Q: The target is the RNA-binding protein KhpA: MSDLHLEELIVSLVKPLVDHPDDVQVFKEENPERIMFRLSVNREDTGKIIGKKGRTARAIRSVVFAAGAQSSKKVQLEIAD

The starting nanobody, numbered sequentially along its chain, is: EVQLLESGGGEVQPGGSLRLSCAASGFTLSEYINSWYRQAPGKQREWVSVITPDGLTAYAESVKGRFTISRDNAKNTLYLQMSSLRAEDTAVYYCTSIDLKDVDSGDHVLYWGQGTLVTVKP

The two are predicted to dock like this:
Amino acid sequence: MSDLHLEELIVSLVKPLVDHPDDVQVFKEENPERIMFRLSVNREDTGKIIGKKGRTARAIRSVVFAAGAQSSKKVQLEIAD
Amino acid sequence: EVQLLESGGGEVQPGGSLRLSCAASGFTLSEYINSWYRQAPGKQREWVSVITPDGLTAYAESVKGRFTISRDNAKNTLYLQMSSLRAEDTAVYYCTSIDLKDVDSGDHVLYWGQGTLVTVKP
């Protein structure tokens, strides 16, 4: 199993994209079938994370999927709010 | 025809450096998400690094600070600059590209190269 900390990866991807980087938080929720990461940002920054037609959110999810591909569980990212 | 071709692997001593290249043909590399993966003998393939079309980069913790991903759009080529190499970096390195055109359908088209071997020996 990789010792990759996806929480830290998500934070590092998101902080450069927002106006309130100190408000960026990632929470991990895990069950036997999946690992869910919940990304929380300042409400004023939600649009920056989603991007036009959701393109930014999809890119972030794709990076998380690529980085977590070695997990035996399904790895998902949810943008909270 | 879509192709990814890795090169630049070889034998190096601990602490040494190598630059891997991945030449893309049949598509524009900068419009895709581009990653490096590696697979050591007997181990699962693991993600190493990624660069997005907008230039967002990320690294596995095991290589952060030692490896740098970059892209030369004029040459349609992805690079991995590897420094401070260690024995655990020995692996076949693969470049990949993810086409996001089908993200709404949940499909990611993942293109792979054939790999280039990096061996770190004392």

A: Every structure and outcome here comes from a model's prediction and assessment of the interface, not from measurement.

Q: What happens with the binder mutations S to L at position 35 and T to Q at position 52?

A: The calculation disfavors the pair. S35 in CDR1 and T52 in CDR2 only graze target A66 and V63, respectively, and the variant has no reliable pose. The larger side chains may crowd the target's helix, but neither can be blamed alone.

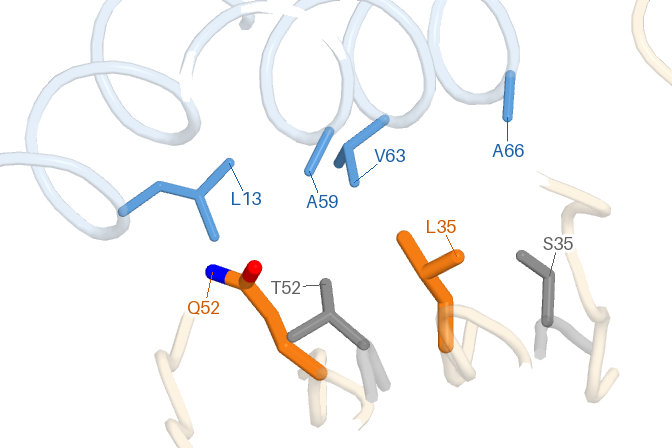
S to L at 35 and T to Q at 52, with old side chains gray, new ones orange, and target V63 and A66 blue. Here and below, any dashes link polar atoms that lie close in one sampled model; the text goes by what most predictions agree on, which may be fewer bonds.

Q: And H to Y at position 108, in CDR3?

A: This variant is less likely to bind, by the model. H108 has no consistent target contact, so the contacts don't explain why tyrosine leaves the binder's placement uncertain.

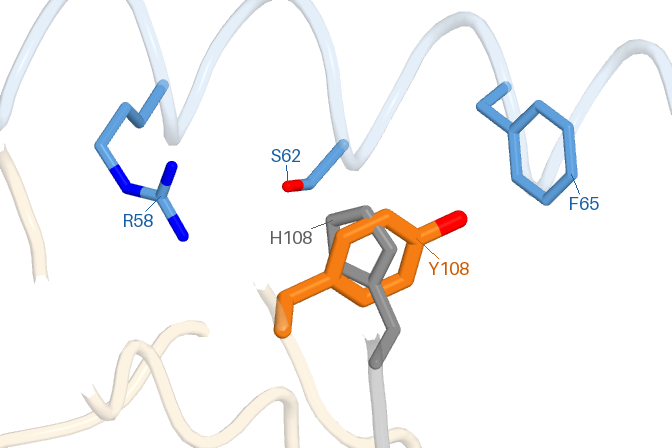
H to Y at 108, with target R58, S62 and F65.

Q: What about I to F at position 98, also in CDR3?

A: Predicted binding is about the same, so isoleucine stays. The ring keeps the contact with target A66 and adds F65, while binder L100 and H108 reach target R58 and F65, respectively. More contacts need not make a better design.

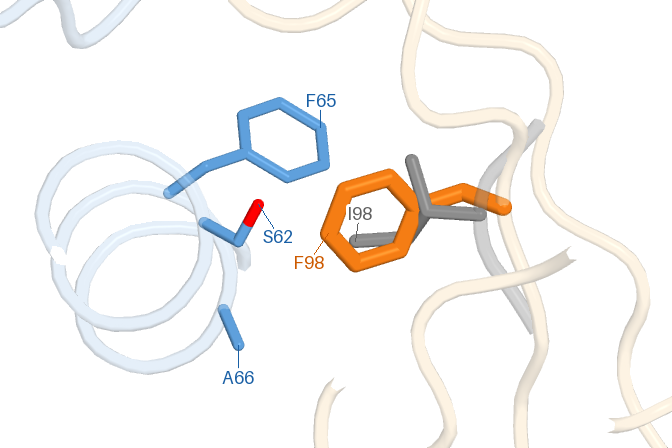
I to F at 98, with target F65 and A66.

Q: Suppose CDR3 takes D to Y at position 104 and H to T at position 108?

A: A weaker binder is expected. Neither original residue holds steadily to the target, and the variant cannot be placed with confidence, leaving the cause open.

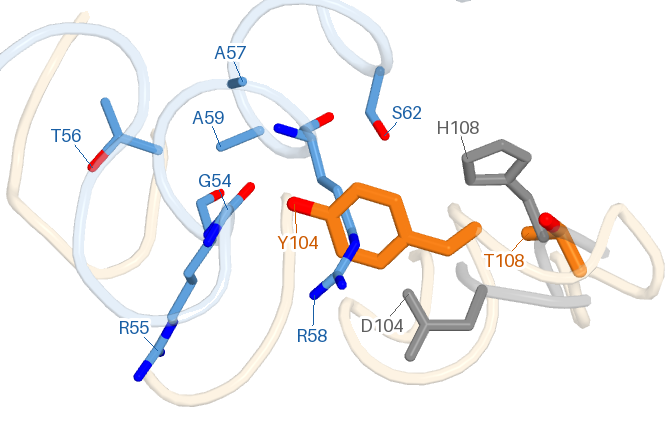
D to Y at 104 and H to T at 108, with target R55, R58 and S62.

Q: How does D to N at position 104 do alone?

A: It is disfavored, and the pose becomes uncertain. Asparagine keeps the size but removes the negative charge. With no steady D104 contact, longer-range attraction to the target's arginines is only a possible explanation.

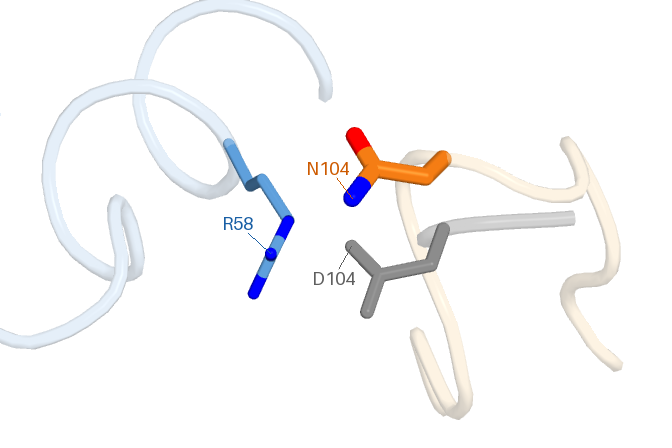
D to N at 104, with target R58.

Q: And V to I at position 103, next door?

A: The calculation has no real preference, so valine remains. Isoleucine's extra carbon reaches target R61, where valine has no regular partner, and binder H108 meets target F65, without evident benefit.

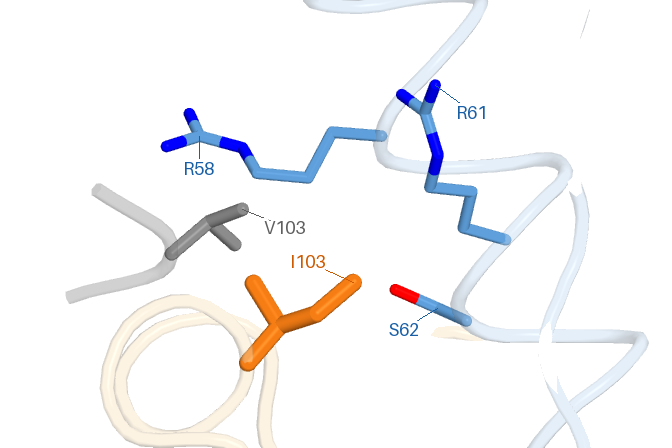
V to I at 103, with target R58, R61 and S62.

Q: What does V to W at position 50, in CDR2, do?

A: It makes binding less likely, by the model. Valine rests against target V63, a compact hydrophobic match, while tryptophan yields no dependable pose. Its double ring is probably too large here.

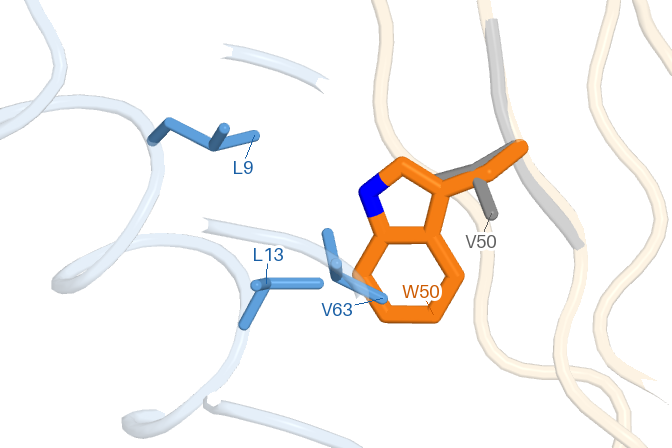
V to W at 50, with target L9, L13 and V63.

Q: How about P to V at position 53, in the same loop?

A: This is favored and replaces the start as the best design so far. Neither residue steadily touches the target, but binder L100 gains contacts with target S62 and F65. The benefit seems indirect, perhaps from freeing a backbone that proline constrains.

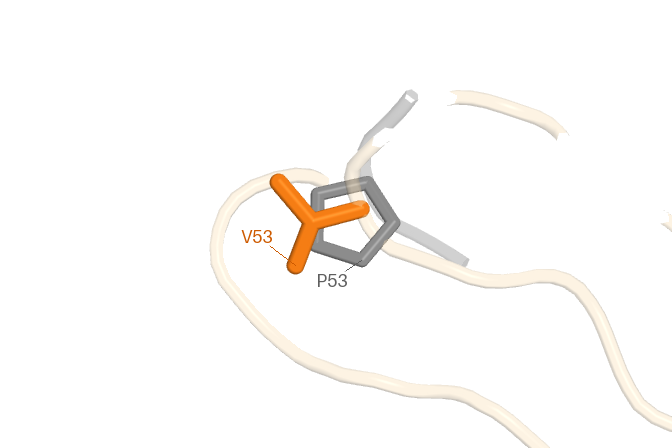
P to V at binder position 53.

Q: With V53 in place, what about T to L at position 52?

A: A much weaker binder is expected. In the best design so far, threonine sits against target A59 and S62; with leucine, the model finds no convincing arrangement. A small, partly polar residue may fit this close to the helix where a bulkier one cannot.

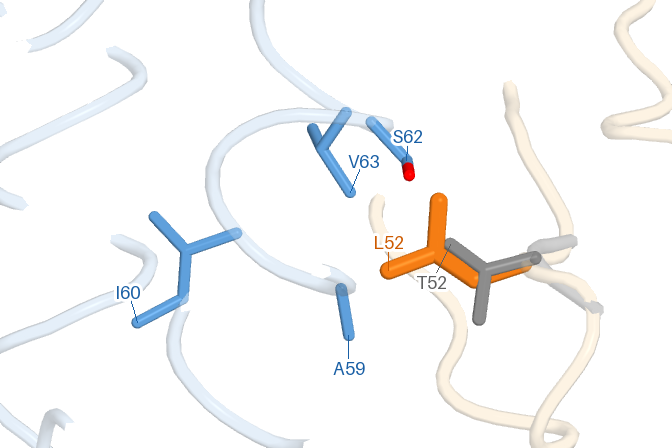
T to L at 52, with target A59 and S62.

Q: And D to R at position 54, in CDR2?

A: The calculation strongly disfavors it. Aspartate forms a salt bridge with target R58, and reversing the charge leaves no trustworthy pose. Repulsion from target R55 and R58 is a plausible cause.

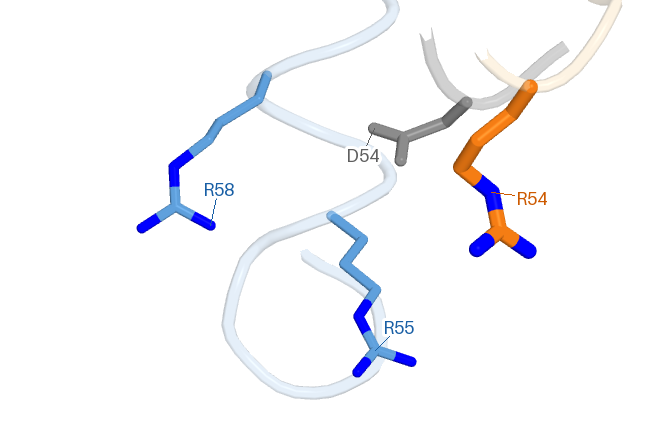
D to R at 54, with target R55 and R58.

Q: What about D to Q at position 54?

A: By the model, this is far more likely to bind, and it becomes the best design so far. Glutamine trades the salt bridge for packing against target R55 and A59. Binder framework residue R45 also meets target Q70, while binder L100 loses its packing on target S62. A longer, neutral side chain can apparently lie alongside arginine without repulsion.

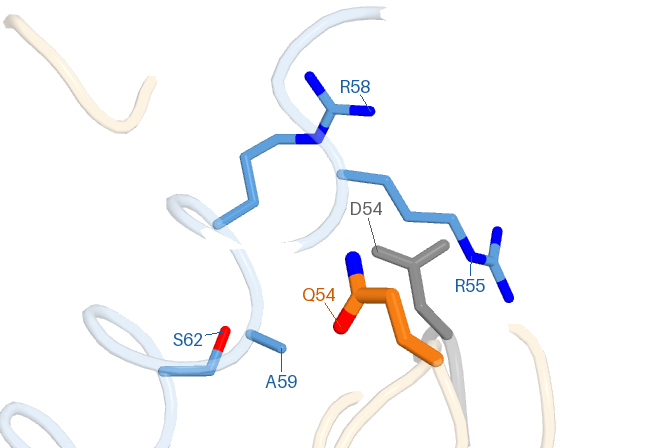
D to Q at 54, with target R55, R58 and A59.

Q: And from there, Q to S at position 54?

A: That is heavily disfavored, so glutamine stays. Serine loses target R55 and only brushes A59, and binder I98 comes away from target F65. This suggests that being neutral and polar is not enough without glutamine's reach.

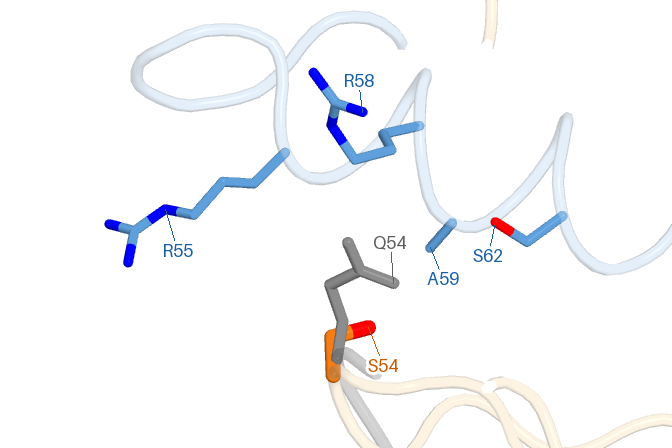
Q to S at 54, with target R55 and A59.

Q: What comes of L to D at position 100 with V to I at position 103?

A: The variant is expected to be a stronger binder, and both CDR3 mutations are kept. L100 only skims target S62, whereas aspartate lies against target R58 and forms a salt bridge with it. V103 by now touches target R61, and isoleucine adds F65. The earlier neutral result for isoleucine hints that aspartate matters, but the background differs, so credit cannot be assigned.

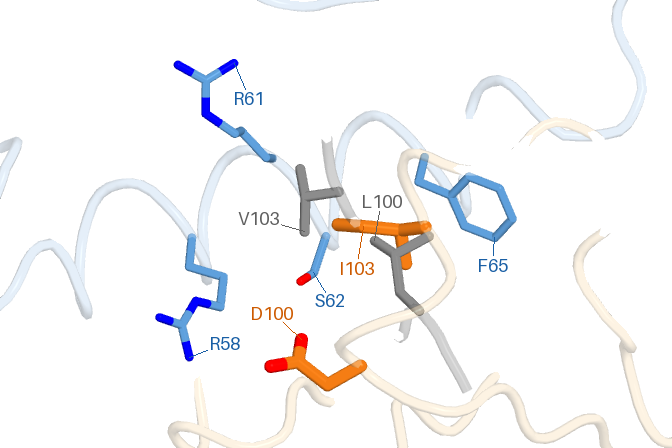
L to D at 100 and V to I at 103, with target R58, R61 and F65.

Q: And D to E at position 102, in that loop?

A: Binding is predicted to be about as likely, and aspartate is retained. The charge is the same, and neither side chain has a lasting target contact.

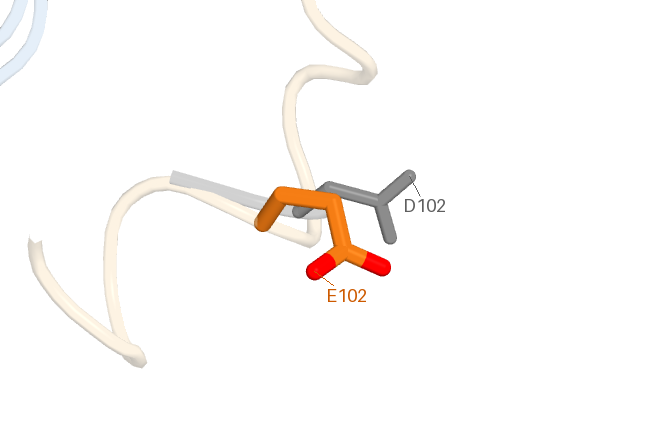
D to E at binder position 102.

Q: How do T to V at position 52 and I to D at position 103 fare together?

A: They make binding much less likely, by the model. V52 keeps threonine's contacts with target A59 and S62 and adds V63. D103 loses isoleucine's hold on target R61 and F65, and binder D100 stops packing against target R58. Lost CDR3 packing is a reasonable suspect, though removing threonine's hydroxyl may also cost something.

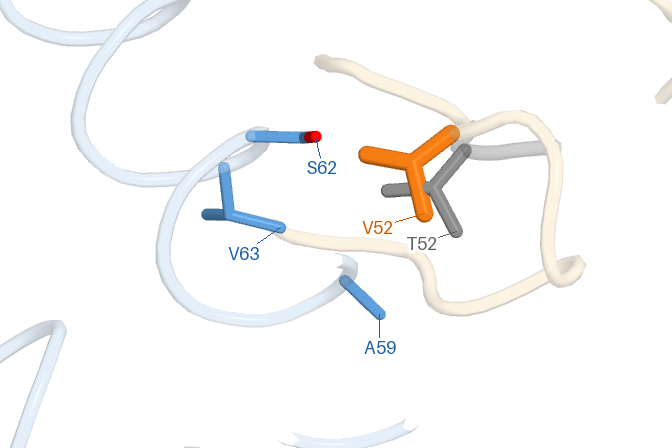
T to V at 52, with target A59, S62 and V63.

Q: What about A to I at binder position 58, in CDR2?

A: It is sharply disfavored. Isoleucine keeps alanine's contact with target V63 and adds L13, but packing is lost between binder Y37 and target Q70, and between binder D100 and target R58. The added bulk may shift the binder away from these partners.

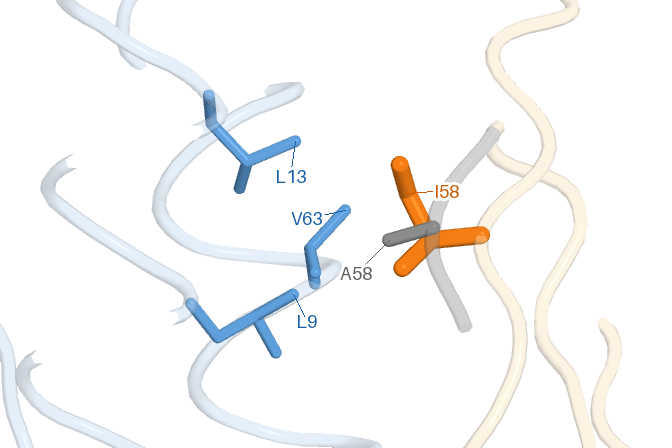
A to I at 58, with target L9, L13 and V63.

Q: And I to V at position 98 with L to M at position 110, both in CDR3?

A: The calculation favors this pair, and both are kept. The smaller valine preserves isoleucine's contact with target F65, while methionine lightly touches target A69, where leucine has no steady partner. These small changes don't clearly explain the gain or show which mutation supplies it.

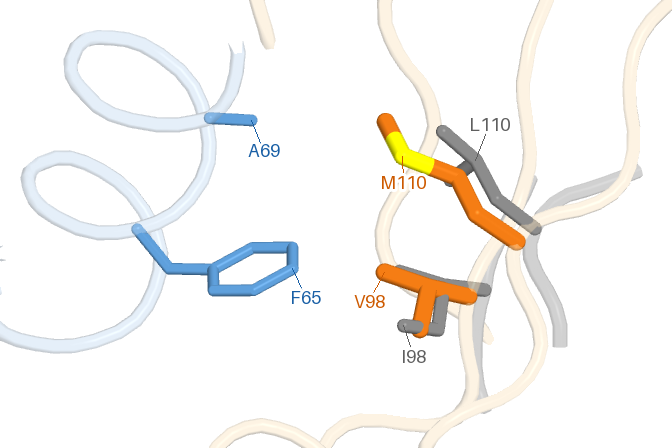
I to V at 98 and L to M at 110, with target F65 and A69.

Q: Which design is best overall?

A: That variant, which differs from the start by V53, Q54, V98, D100, I103 and M110. It has a confidently modelled interface and is expected to be a much stronger binder than the starting design. Its sequence is: EVQLLESGGGEVQPGGSLRLSCAASGFTLSEYINSWYRQAPGKQREWVSVITVQGLTAYAESVKGRFTISRDNAKNTLYLQMSSLRAEDTAVYYCTSVDDKDIDSGDHVMYWGQGTLVTVKP

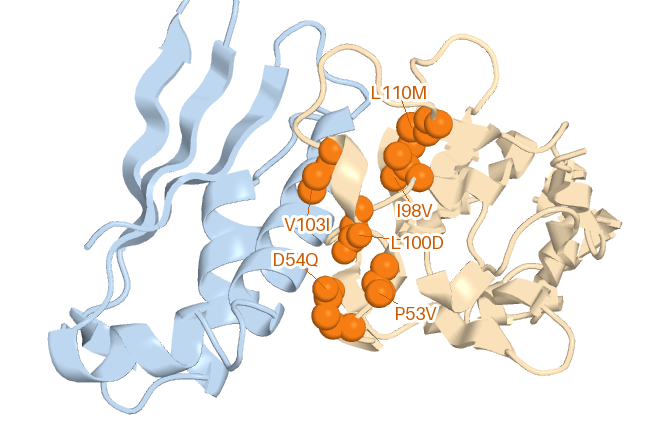
The final complex, with the target pale blue, the binder pale orange and the mutated side chains as orange spheres.

Q: What does this target want from a binder?

A: The predictions favor a close, largely hydrophobic fit over its helical face. In the framework, binder W47 covers target L9, A66 and A67, while binder Y37 and R45 hydrogen-bond to the target's A66 backbone and Q70, respectively. Binder I33 meets target S62, and binder L56 meets target L13, A59 and V63. None of these positions is varied, so alternatives remain untested.

In CDR2, the model prefers compact residues: V50 and A58 against target V63, and T52 against target A59 and S62. It also favors valine over proline at 53, and a long, neutral Q54 beside target R55. In CDR3, nonpolar V98 and I103 join H108 around target F65. Acidic D100 belongs to a favored pair, although its salt bridge to target R58 is not among the final design's contacts.

The predictions argue against extra bulk at binder positions 50, 52 and 58, arginine or serine at 54, asparagine at 104 and tyrosine at 108. Aspartate at 103 also looks unfavorable, though that rests on a paired mutation.